Shaping an antibody Fv against YgiN

The target is the quinol monooxygenase YgiN from Solirubrobacter: MAYDPPVPESVLAITRIHGLAGRRDELRALMQATERAVAQEAGCRTYRFAAMLDDPDEYVHVQEWADEAAWVAHQRSTAFRDYQQALFDLLARPSDMEVHRGATRSRPEPSGLPDPRALD

The starting Fv is: VH: QVQLKESGPGLVQPSQTLSLTCTVSGFSLTNLTLNWVRQATGRGLEWMGGVFSEEYTDYNSALKSRLTITRDTSKSQVFLKMHSLQSEDTATYYCARFGFPDGKSKKDGNAWGQGTTVTVSS VL: DIQMTQSPASLSASLGETVTIECRASEDIFLSLAWYQQKPGKSPQLLIYNAEFLQTGVPSRFSGSGSGTQYSLKINSLQSEDVASYFCQHISDAPHTFGGGTKLELK

Backbone model:
């Protein structure tokens, strides 16, 4: 009987970050440097910071890892440690993270419209 | 580098209000998260609360109803006030910073004061 | 609130032994864990940060490990100056709670 091992579950983490207004440029530079460093880590699918439209010192950090092992390896990385240490005094209040495991992932067509040639 | 020093009364009576001061040197208080921690003799460490910014202070829920933590950036000081003292509040009180050091920065993130002992007794 | 459970509460060991102290978090703390040494009458002193990195000046016989909710402090080749209380603490989310401590004594 054939055995198909389970597909590793991806990890999606969403963090809300509250920066100090007086340290905005420093925080954004740290975030950009961290994105560049982490993008090269094995299993990194997404690692992006975005500022909120109505508050330039509020951010959402979206990260997606191919599996739990990649997520744990990231937590041990030099890039993450350097980020954590530099971040500590740049926050107005503690960050808030939620982690999602086992979600179904799909990539629909960008337009959402059927291919016109398929109708022929 | 960052140095923290607690000061306050050594002896207070039950039902009175405790007032403690943490004086910060070697760093600007506007960029410094600070916490209060206490330790009764022979007991563990209890986080009491901390300041992150002028507008954000967080408290241990068990103490929140009688505890206020404030800062005065111009004096480089953080204050603790706790009313309705009881004998269970006898402890050594520390101010502390819990950041992780990077080993190379003069802004090392972890620092503790020497502590100040408060005895609640008539 | 994240609760930290530390074991054992007390520990007796001989010089030269290896000892291990455990710390368990009620939820994932993402390696945001510190270990402290506290000698009688002194404030806590940082030993380990980010679960596994030694603070400057800490002897290499100390090491930390773990991830997720389970972490350990290991002292190789116990020395007389290692007699102290040891505490873990998380700084993942406020409140930044401590483990109950481990009192280490020589046999």
């Amino acid at each position: 009987m054939a055995y198909d091992p389970p597909v590793p579950e991806s990890v999606l983490a969403i963090t809300r970050i509250h920066g100090l207004a007086g340290r905005r440029d420093e925080l954004r530079a740290l975030m950009q440097a961290t994105e560049r460093a982490v993008a090269q880590e094995a299993g990194c699918r997404t690692y992006r910071f975005a500022a909120m439209l109505d508050d330039p010192d509020e951010y959402v950090h979206v990260q997606e890892w191919a599996d739990e092992a990649a997520w744990v390896a990231h937590q041990r990385s030099t890039a993450f440690r350097d980020y954590q240490q530099a971040l500590f005094d740049l926050l107005a209040r503690p960050s808030d993270m939620e982690v999602h495991r086992g979600a179904t992932r799909s990539r629909p067509e960008p337009s959402g419209l059927p291919d016109p040639r398929a109708l022929d | 580098q960052v140095q923290l020093k607690e000061s306050g009364p050594g002896l207070v009576q039950p039902s009175q209000t405790l007032s403690l001061t943490c004086t910060v040197s070697g760093f600007s208080l506007t960029n410094l998260t600070l916490n209060w921690v206490r330790q009764a003799t022979g007991r563990g460490l209890e986080w009491m609360g901390g300041v992150f910014s002028e507008e954000y202070t967080d408290y241990n829920s068990a103490l929140k109803s009688r505890l206020t933590i404030t800062r005065d950036t111009s004096k480089s000081q953080v204050f603790l006030k706790m009313h309705s003292l009881q004998s269970e509040d006898t402890a050594t009180y520390y101010c502390a910073r819990f950041g992780f050091p990077d080993g190379k920065s003069k802004k090392d993130g972890n620092a503790w004061g020497q502590g100040t002992t408060v005895t609640v007794s008539s | 609130d994240i609760q930290m459970t530390q074991s054992p509460a007390s520990l007796s060991a001989s010089l030269g032994e290896t000892v291990t102290i455990e710390c368990r978090a009620s939820e994932d703390i993402f390696l945001s864990l510190a270990w402290y040494q506290q000698k009688p009458g002194k404030s806590p002193q940082l030993l380990i940060y980010n679960a596994e990195f030694l603070q400057t000046g800490v002897p290499s016989r100390f090491s930390g490990s773990g991830s997720g909710t389970q972490y350990s402090l290991k002292i190789n080749s116990l020395q007389s100056e290692d007699v102290a209380s040891y505490f873990c603490q998380h700084i993942s989310d406020a409140p930044h709670t401590f483990g109950g401590g481990t009192k280490l004594e020589l046999k």

At the outset, the binder's heavy chain meets the target loop at A92, R93 and P94. The light chain covers helical residues including W71, R76 and R81, and strand residues M97, V99 and R101. Numbering is sequential along each chain; binder residues are called heavy or light, and the rest are the target's. All structures and binding effects here are computed, not measured. Each step is compared with the working design, the best so far.

1. Heavy P101 has no lasting target contact, and heavy K107 grazes D89. Is it true that the CDR-H3 replacements P101L and K107H would favor binding? No, predicted binding is about unchanged, and neither is kept. Leucine finds no partner and histidine only brushes Q85, so little seems at stake.

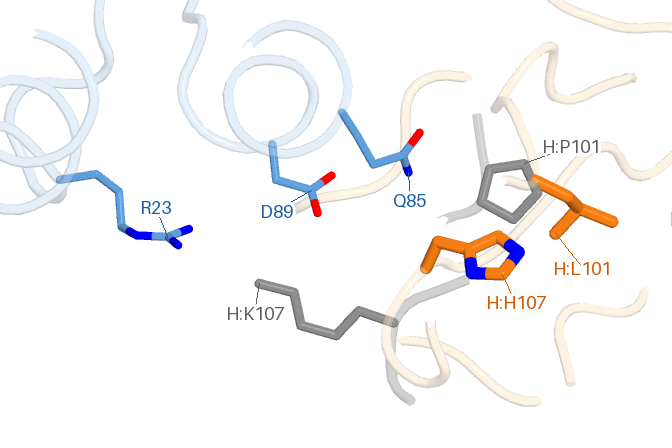
Heavy K107H and P101L with target R23, Q85 and D89, showing old side chains in gray, new ones in orange and target residues in blue. These views use one predicted model apiece and draw its polar contacts as dashes; only those that persist from model to model count as bonds in the text.

2. Heavy F52 in CDR-H2 rests against R93 and P94, while heavy F100 in CDR-H3 skims Q85. Do F52Y and F100P make the binder stick better? Yes, predicted binding improves, and both enter the working design. Tyrosine adds A92 to its contacts, proline settles against Q85 and F88, and light E52 meets R76. Broader ring contact or a stiffer loop could be responsible.

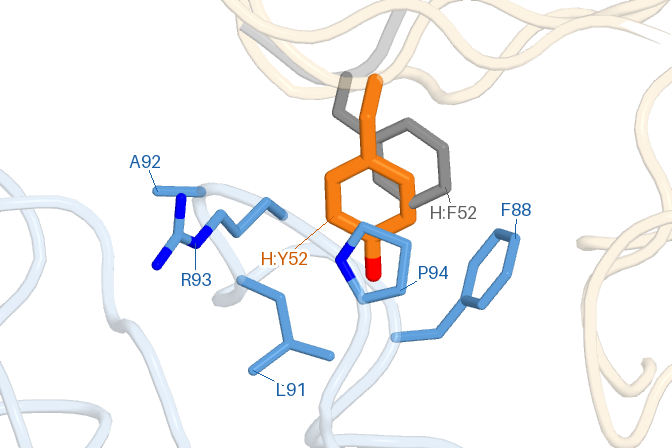
Heavy F52Y with target F88 and L91 through P94.

3. Heavy F98 brushes F88, and light F30 in CDR-L1 covers W71, M97 and V99. Does a variant with F98L and F30I bind about as well as the working design? No, it is predicted to bind worse and is dropped. Leucine loses F88, isoleucine trades V99 for Q75, and heavy P100 loses Q85, though heavy E54 gains L20. Aliphatic side chains may cover these hydrophobic surfaces less well than rings.

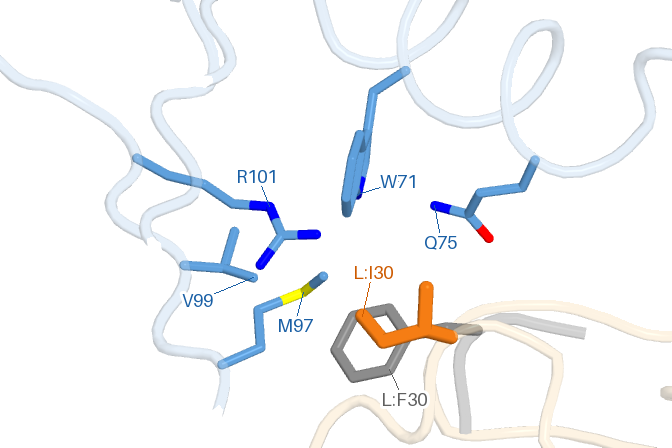
Light F30I with target W71, Q75, M97, V99 and R101.

4. Heavy Y52 lies along A92, R93 and P94; light D28 forms a salt bridge with R101, near the like-charged E68. Would Y52H and D28L favor binding? No, predicted binding is far worse, and both are discarded. The complex cannot be modelled reliably, so new contacts are unknown. Leucine cannot form the salt bridge and histidine is a smaller ring; either could matter.

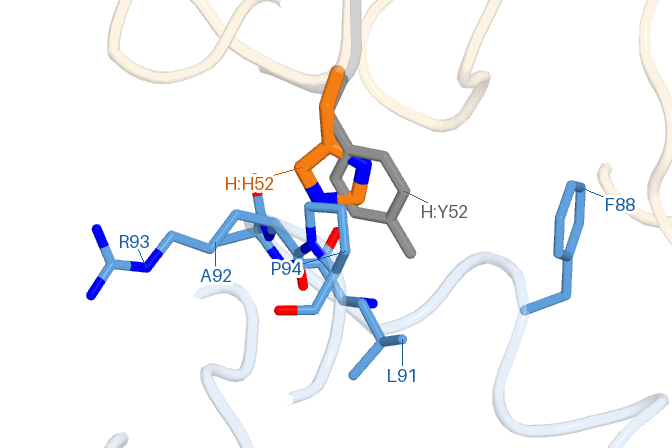
Heavy Y52H, laid onto the earlier design's pose, with target F88 and L91 through P94.

5. Beside heavy Y52 on that same loop, heavy S53 just reaches A92. Do Y52V and S53T strengthen the hold? No, predicted binding worsens, and the working design stands. Threonine sits more firmly against A92, but valine only skims L91 through P94, probably being too short to replace the ring.

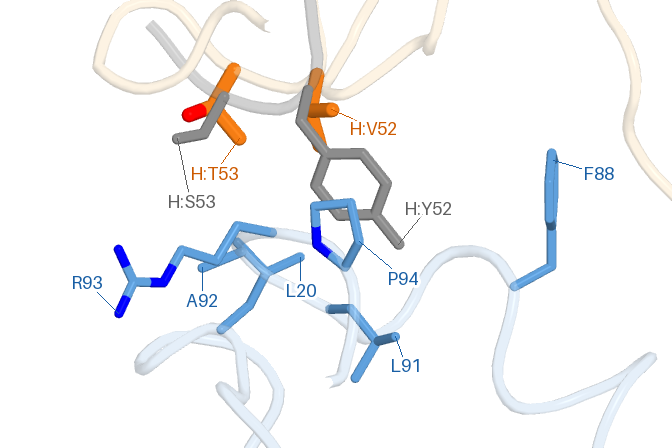
Heavy Y52V and S53T with target L20, F88 and L91 through P94.

6. Heavy P101 now makes a backbone hydrogen bond to Q85, and light F30 still covers W71, M97 and V99. Do P101S and F30Y leave binding about equal? Yes, by prediction, so neither is adopted. Serine only grazes Q85, while tyrosine retains all three partners, suggesting room for its hydroxyl.

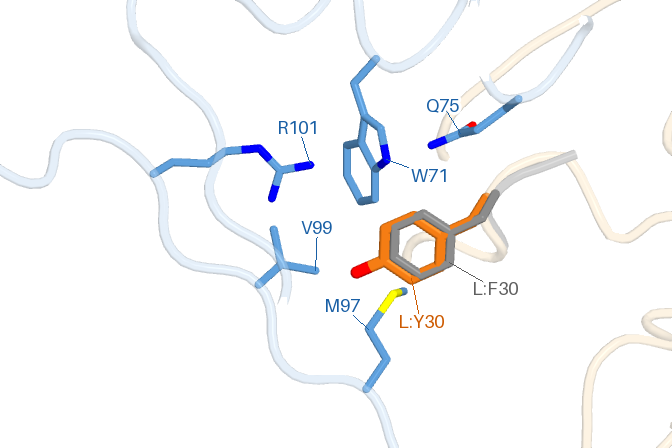
Light F30Y with target W71, Q75, M97, V99 and R101.

7. Heavy Y52 contacts A92 through P94, and light E52 in CDR-L2 leans on R76. Would heavy Y52L and light E52L favor binding? No, the prediction is far worse, and neither stays. No dependable binding arrangement emerges. Losing the flat ring is a plausible cause, but so is losing a negative charge beside R76.

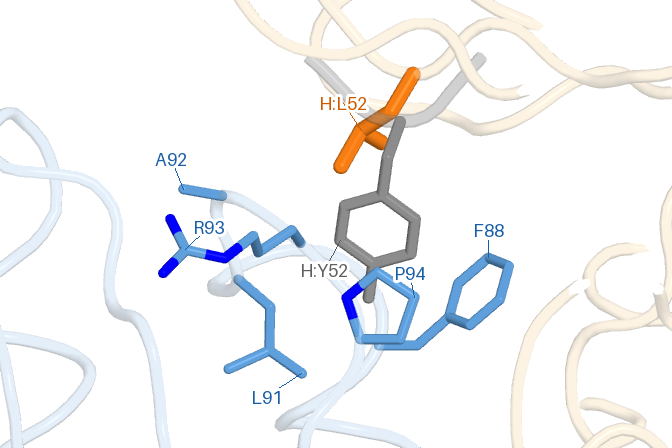
Heavy Y52L with target F88 and L91 through P94.

8. With light F30 against W71, M97 and V99, and light E52 against R76, do F30Y and E52H improve the grip? Yes, predicted binding improves, and both are carried forward. Tyrosine keeps the same partners, while histidine stays against R76 and hydrogen-bonds to its backbone. Heavy P100 gains Q84, light Y49 gains R81, and light F53 gains T78. Step 6 hints that histidine contributes more, though neither replacement is tested alone.

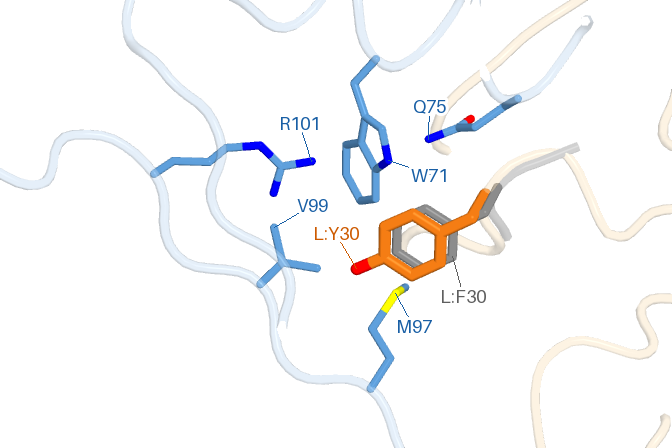
Light F30Y beside target W71, Q75, M97, V99 and R101.

9. Heavy Y56 in CDR-H2 touches R93 and P94, and light Y30 spans W71, M97 and V99. Is binding about equal with Y56F and Y30N? No, it is predicted to be far worse, and the pair is dropped. Phenylalanine loses P94 and asparagine loses V99. Heavy Y52 cedes A92 to heavy S53, and light F53 leaves T78. Small, polar asparagine probably suits its hydrophobic patch poorly, though the heavy hydroxyl may also matter.

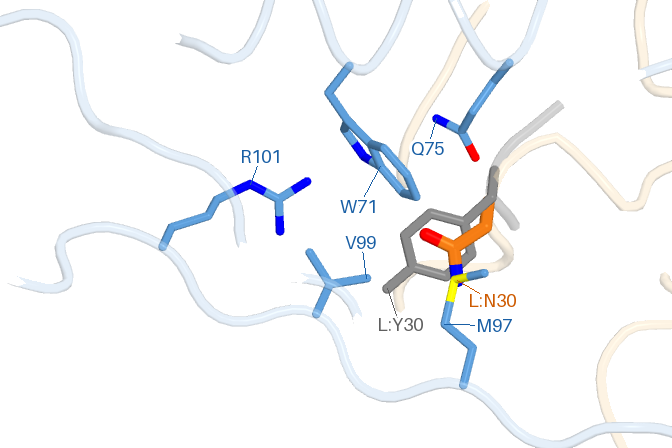
Light Y30N with target W71, Q75, M97, V99 and R101.

10. Heavy D58 in CDR-H2 has no persistent partner, and heavy G103 in CDR-H3 brushes Q85. Would D58E and G103P favor binding? Yes, predicted binding improves, and both join the working design. Glutamate just reaches P94, and proline still only brushes Q85. These faint contacts do not explain the gain; proline may steady the loop.

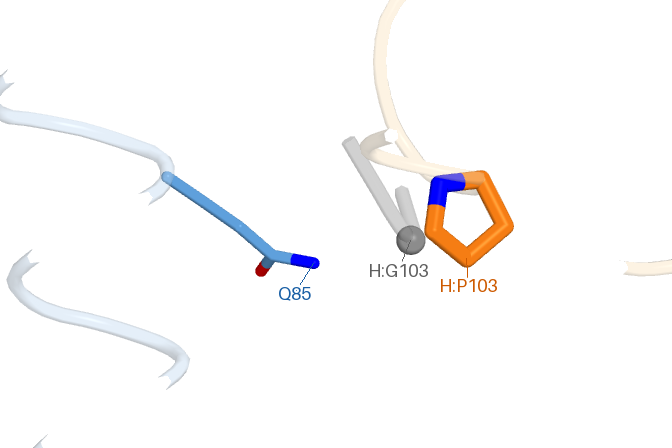
Heavy G103P with target Q85.

11. Heavy N31 in CDR-H1 skims F88 and D89, while heavy D102 rests on Q85. Do N31R and D102S tighten binding? No, predicted binding stays roughly where it was, and neither is kept. Serine retains Q85. Arginine reaches L20 and R23, but repulsion from R23 may cancel the added contact.

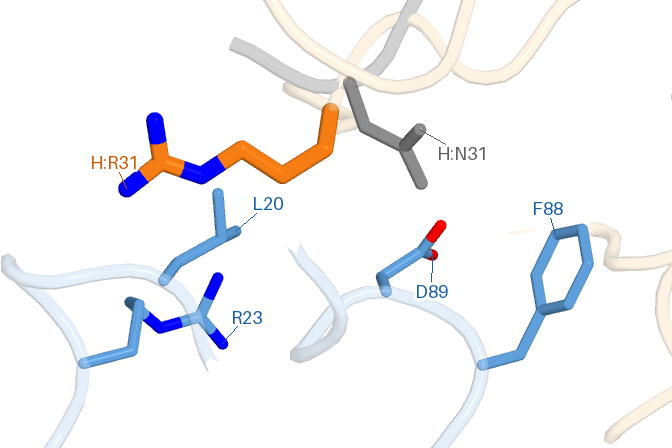
Heavy N31R with target L20, R23, F88 and D89.

12. Heavy G109 grazes F88, and light Y30 covers W71, M97 and V99. Does binding remain about equal with G109S and Y30K? No, it is predicted to weaken, so both are set aside. Serine presses closer to F88 and lysine keeps all three partners, while light F53 loses T78. A flexible, charged chain may be a poor substitute for a ring here.

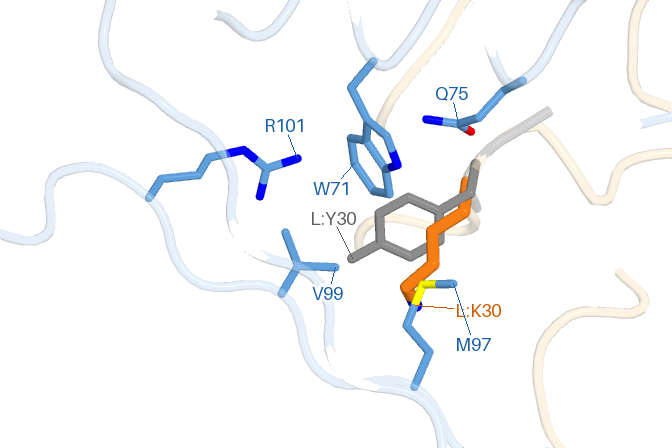
Light Y30K with target W71, Q75, M97, V99 and R101.

13. Heavy G99 brushes F88, and heavy P100 nestles against Q84, Q85 and F88. Would G99A and P100A favor binding? No, the predicted result is far worse, and both are rejected. Heavy A99 meets F88, but heavy A100 exchanges proline's snug fit for a backbone hydrogen bond to Q85. Heavy K107 moves away from R23. The loop's shape may depend on the glycine, the proline or both.

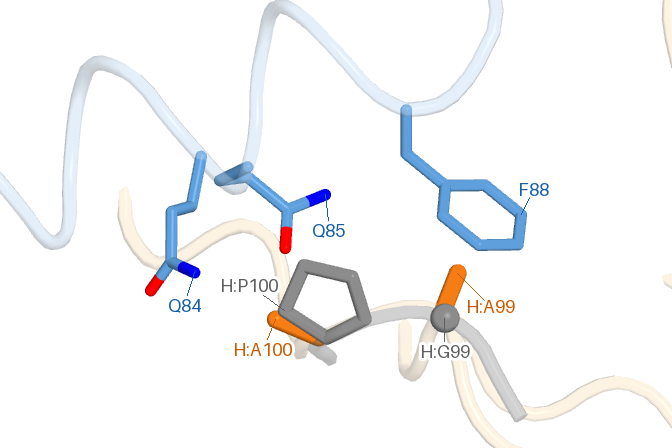
Heavy P100A and G99A with target Q84, Q85 and F88.

14. Heavy S53 lightly touches L20, L91 and A92, and heavy D102 lies against Q85. Do S53P and D102S help the binder stick? No, predicted binding hardly moves, and the working design stands. Proline fits against L20 and A92 and serine keeps Q85, but light N50 loses a hydrogen bond to Q84, perhaps offsetting any gain.

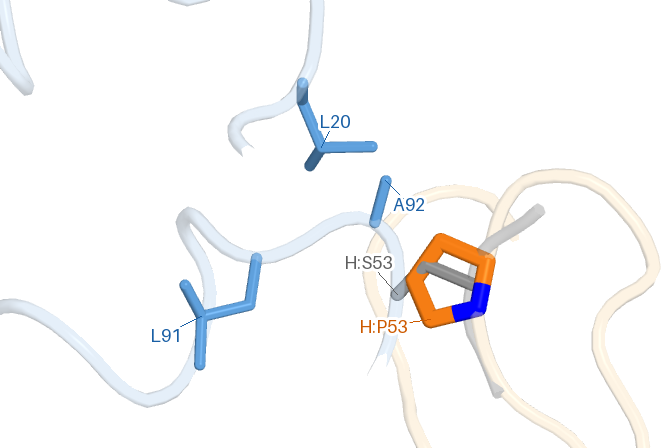
Heavy S53P with target L20, L91 and A92.

15. With heavy N31 skimming F88 and D89, and heavy D102 against Q85, do N31S and D102S leave binding about equal? Yes, as modelled, and neither is retained. Heavy S31 grazes R23 and D89, and heavy S102 keeps Q85. Light Y30 gains Q75, while light N50 loses its bond to Q84. Both replaced positions appear tolerant.

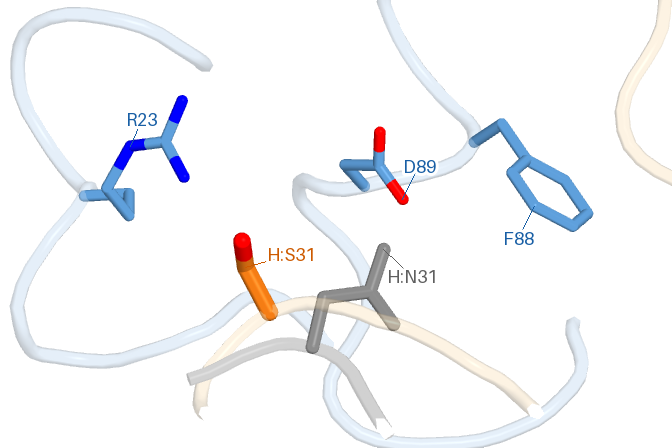
Heavy N31S with target R23, F88 and D89.

16. Heavy E58 just touches P94, and heavy R97 in CDR-H3 lies against F88 while forming a salt bridge with D89. Would E58Q and R97Q favor binding? No, predicted binding is far worse, and neither is kept. Heavy Q58 still grazes P94, but heavy Q97 loses the bridge and only brushes F88; heavy K107 also leaves R23. The lost bridge is the likeliest cause, though it is not isolated.

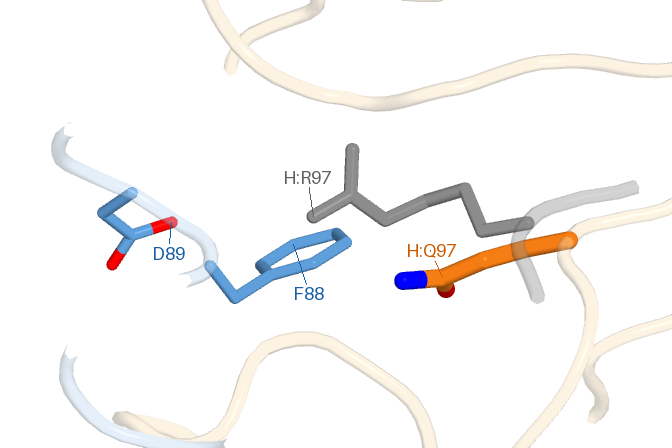
Heavy R97Q with target F88 and D89.

The best design comes from step 10 and carries heavy F52Y, D58E, F100P and G103P with light F30Y and E52H. It has a confidently modelled interface and is predicted to bind far better than the start: VH: QVQLKESGPGLVQPSQTLSLTCTVSGFSLTNLTLNWVRQATGRGLEWMGGVYSEEYTEYNSALKSRLTITRDTSKSQVFLKMHSLQSEDTATYYCARFGPPDPKSKKDGNAWGQGTTVTVSS VL: DIQMTQSPASLSASLGETVTIECRASEDIYLSLAWYQQKPGKSPQLLIYNAHFLQTGVPSRFSGSGSGTQYSLKINSLQSEDVASYFCQHISDAPHTFGGGTKLELK

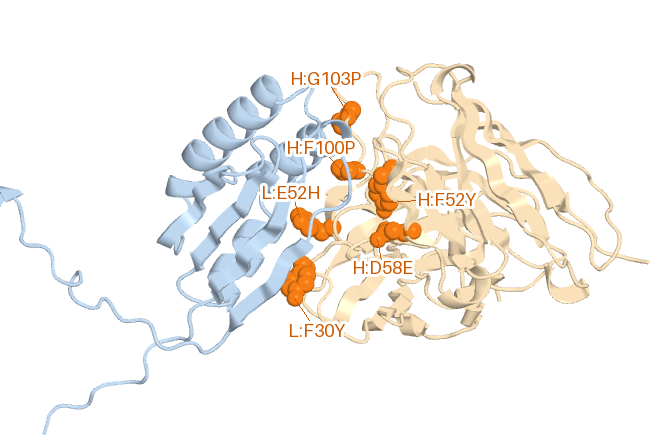
The whole final complex, with the target pale blue, the binder pale orange and side chains that differ from the start as orange spheres.

What does this target want? The predictions favor large aromatic rings at two patches: tyrosines at heavy 52 and 56 against R93 and P94, and tyrosine or phenylalanine at light 30 over W71, M97 and V99. They favor heavy G99 and P100 beside Q84, Q85 and F88, light H52 at R76, and the pairing of heavy E58 with P103. The favored designs also keep opposite charges facing each other: heavy R97 with D89, and light D28 with R101.

Heavy 31, 101 and 102 appear forgiving. Since every replacement comes in a pair, individual effects remain inferences, but the predictions argue against shrinking the key rings, making them aliphatic or charged, removing those salt bridges, or replacing the glycine-proline pair in CDR-H3.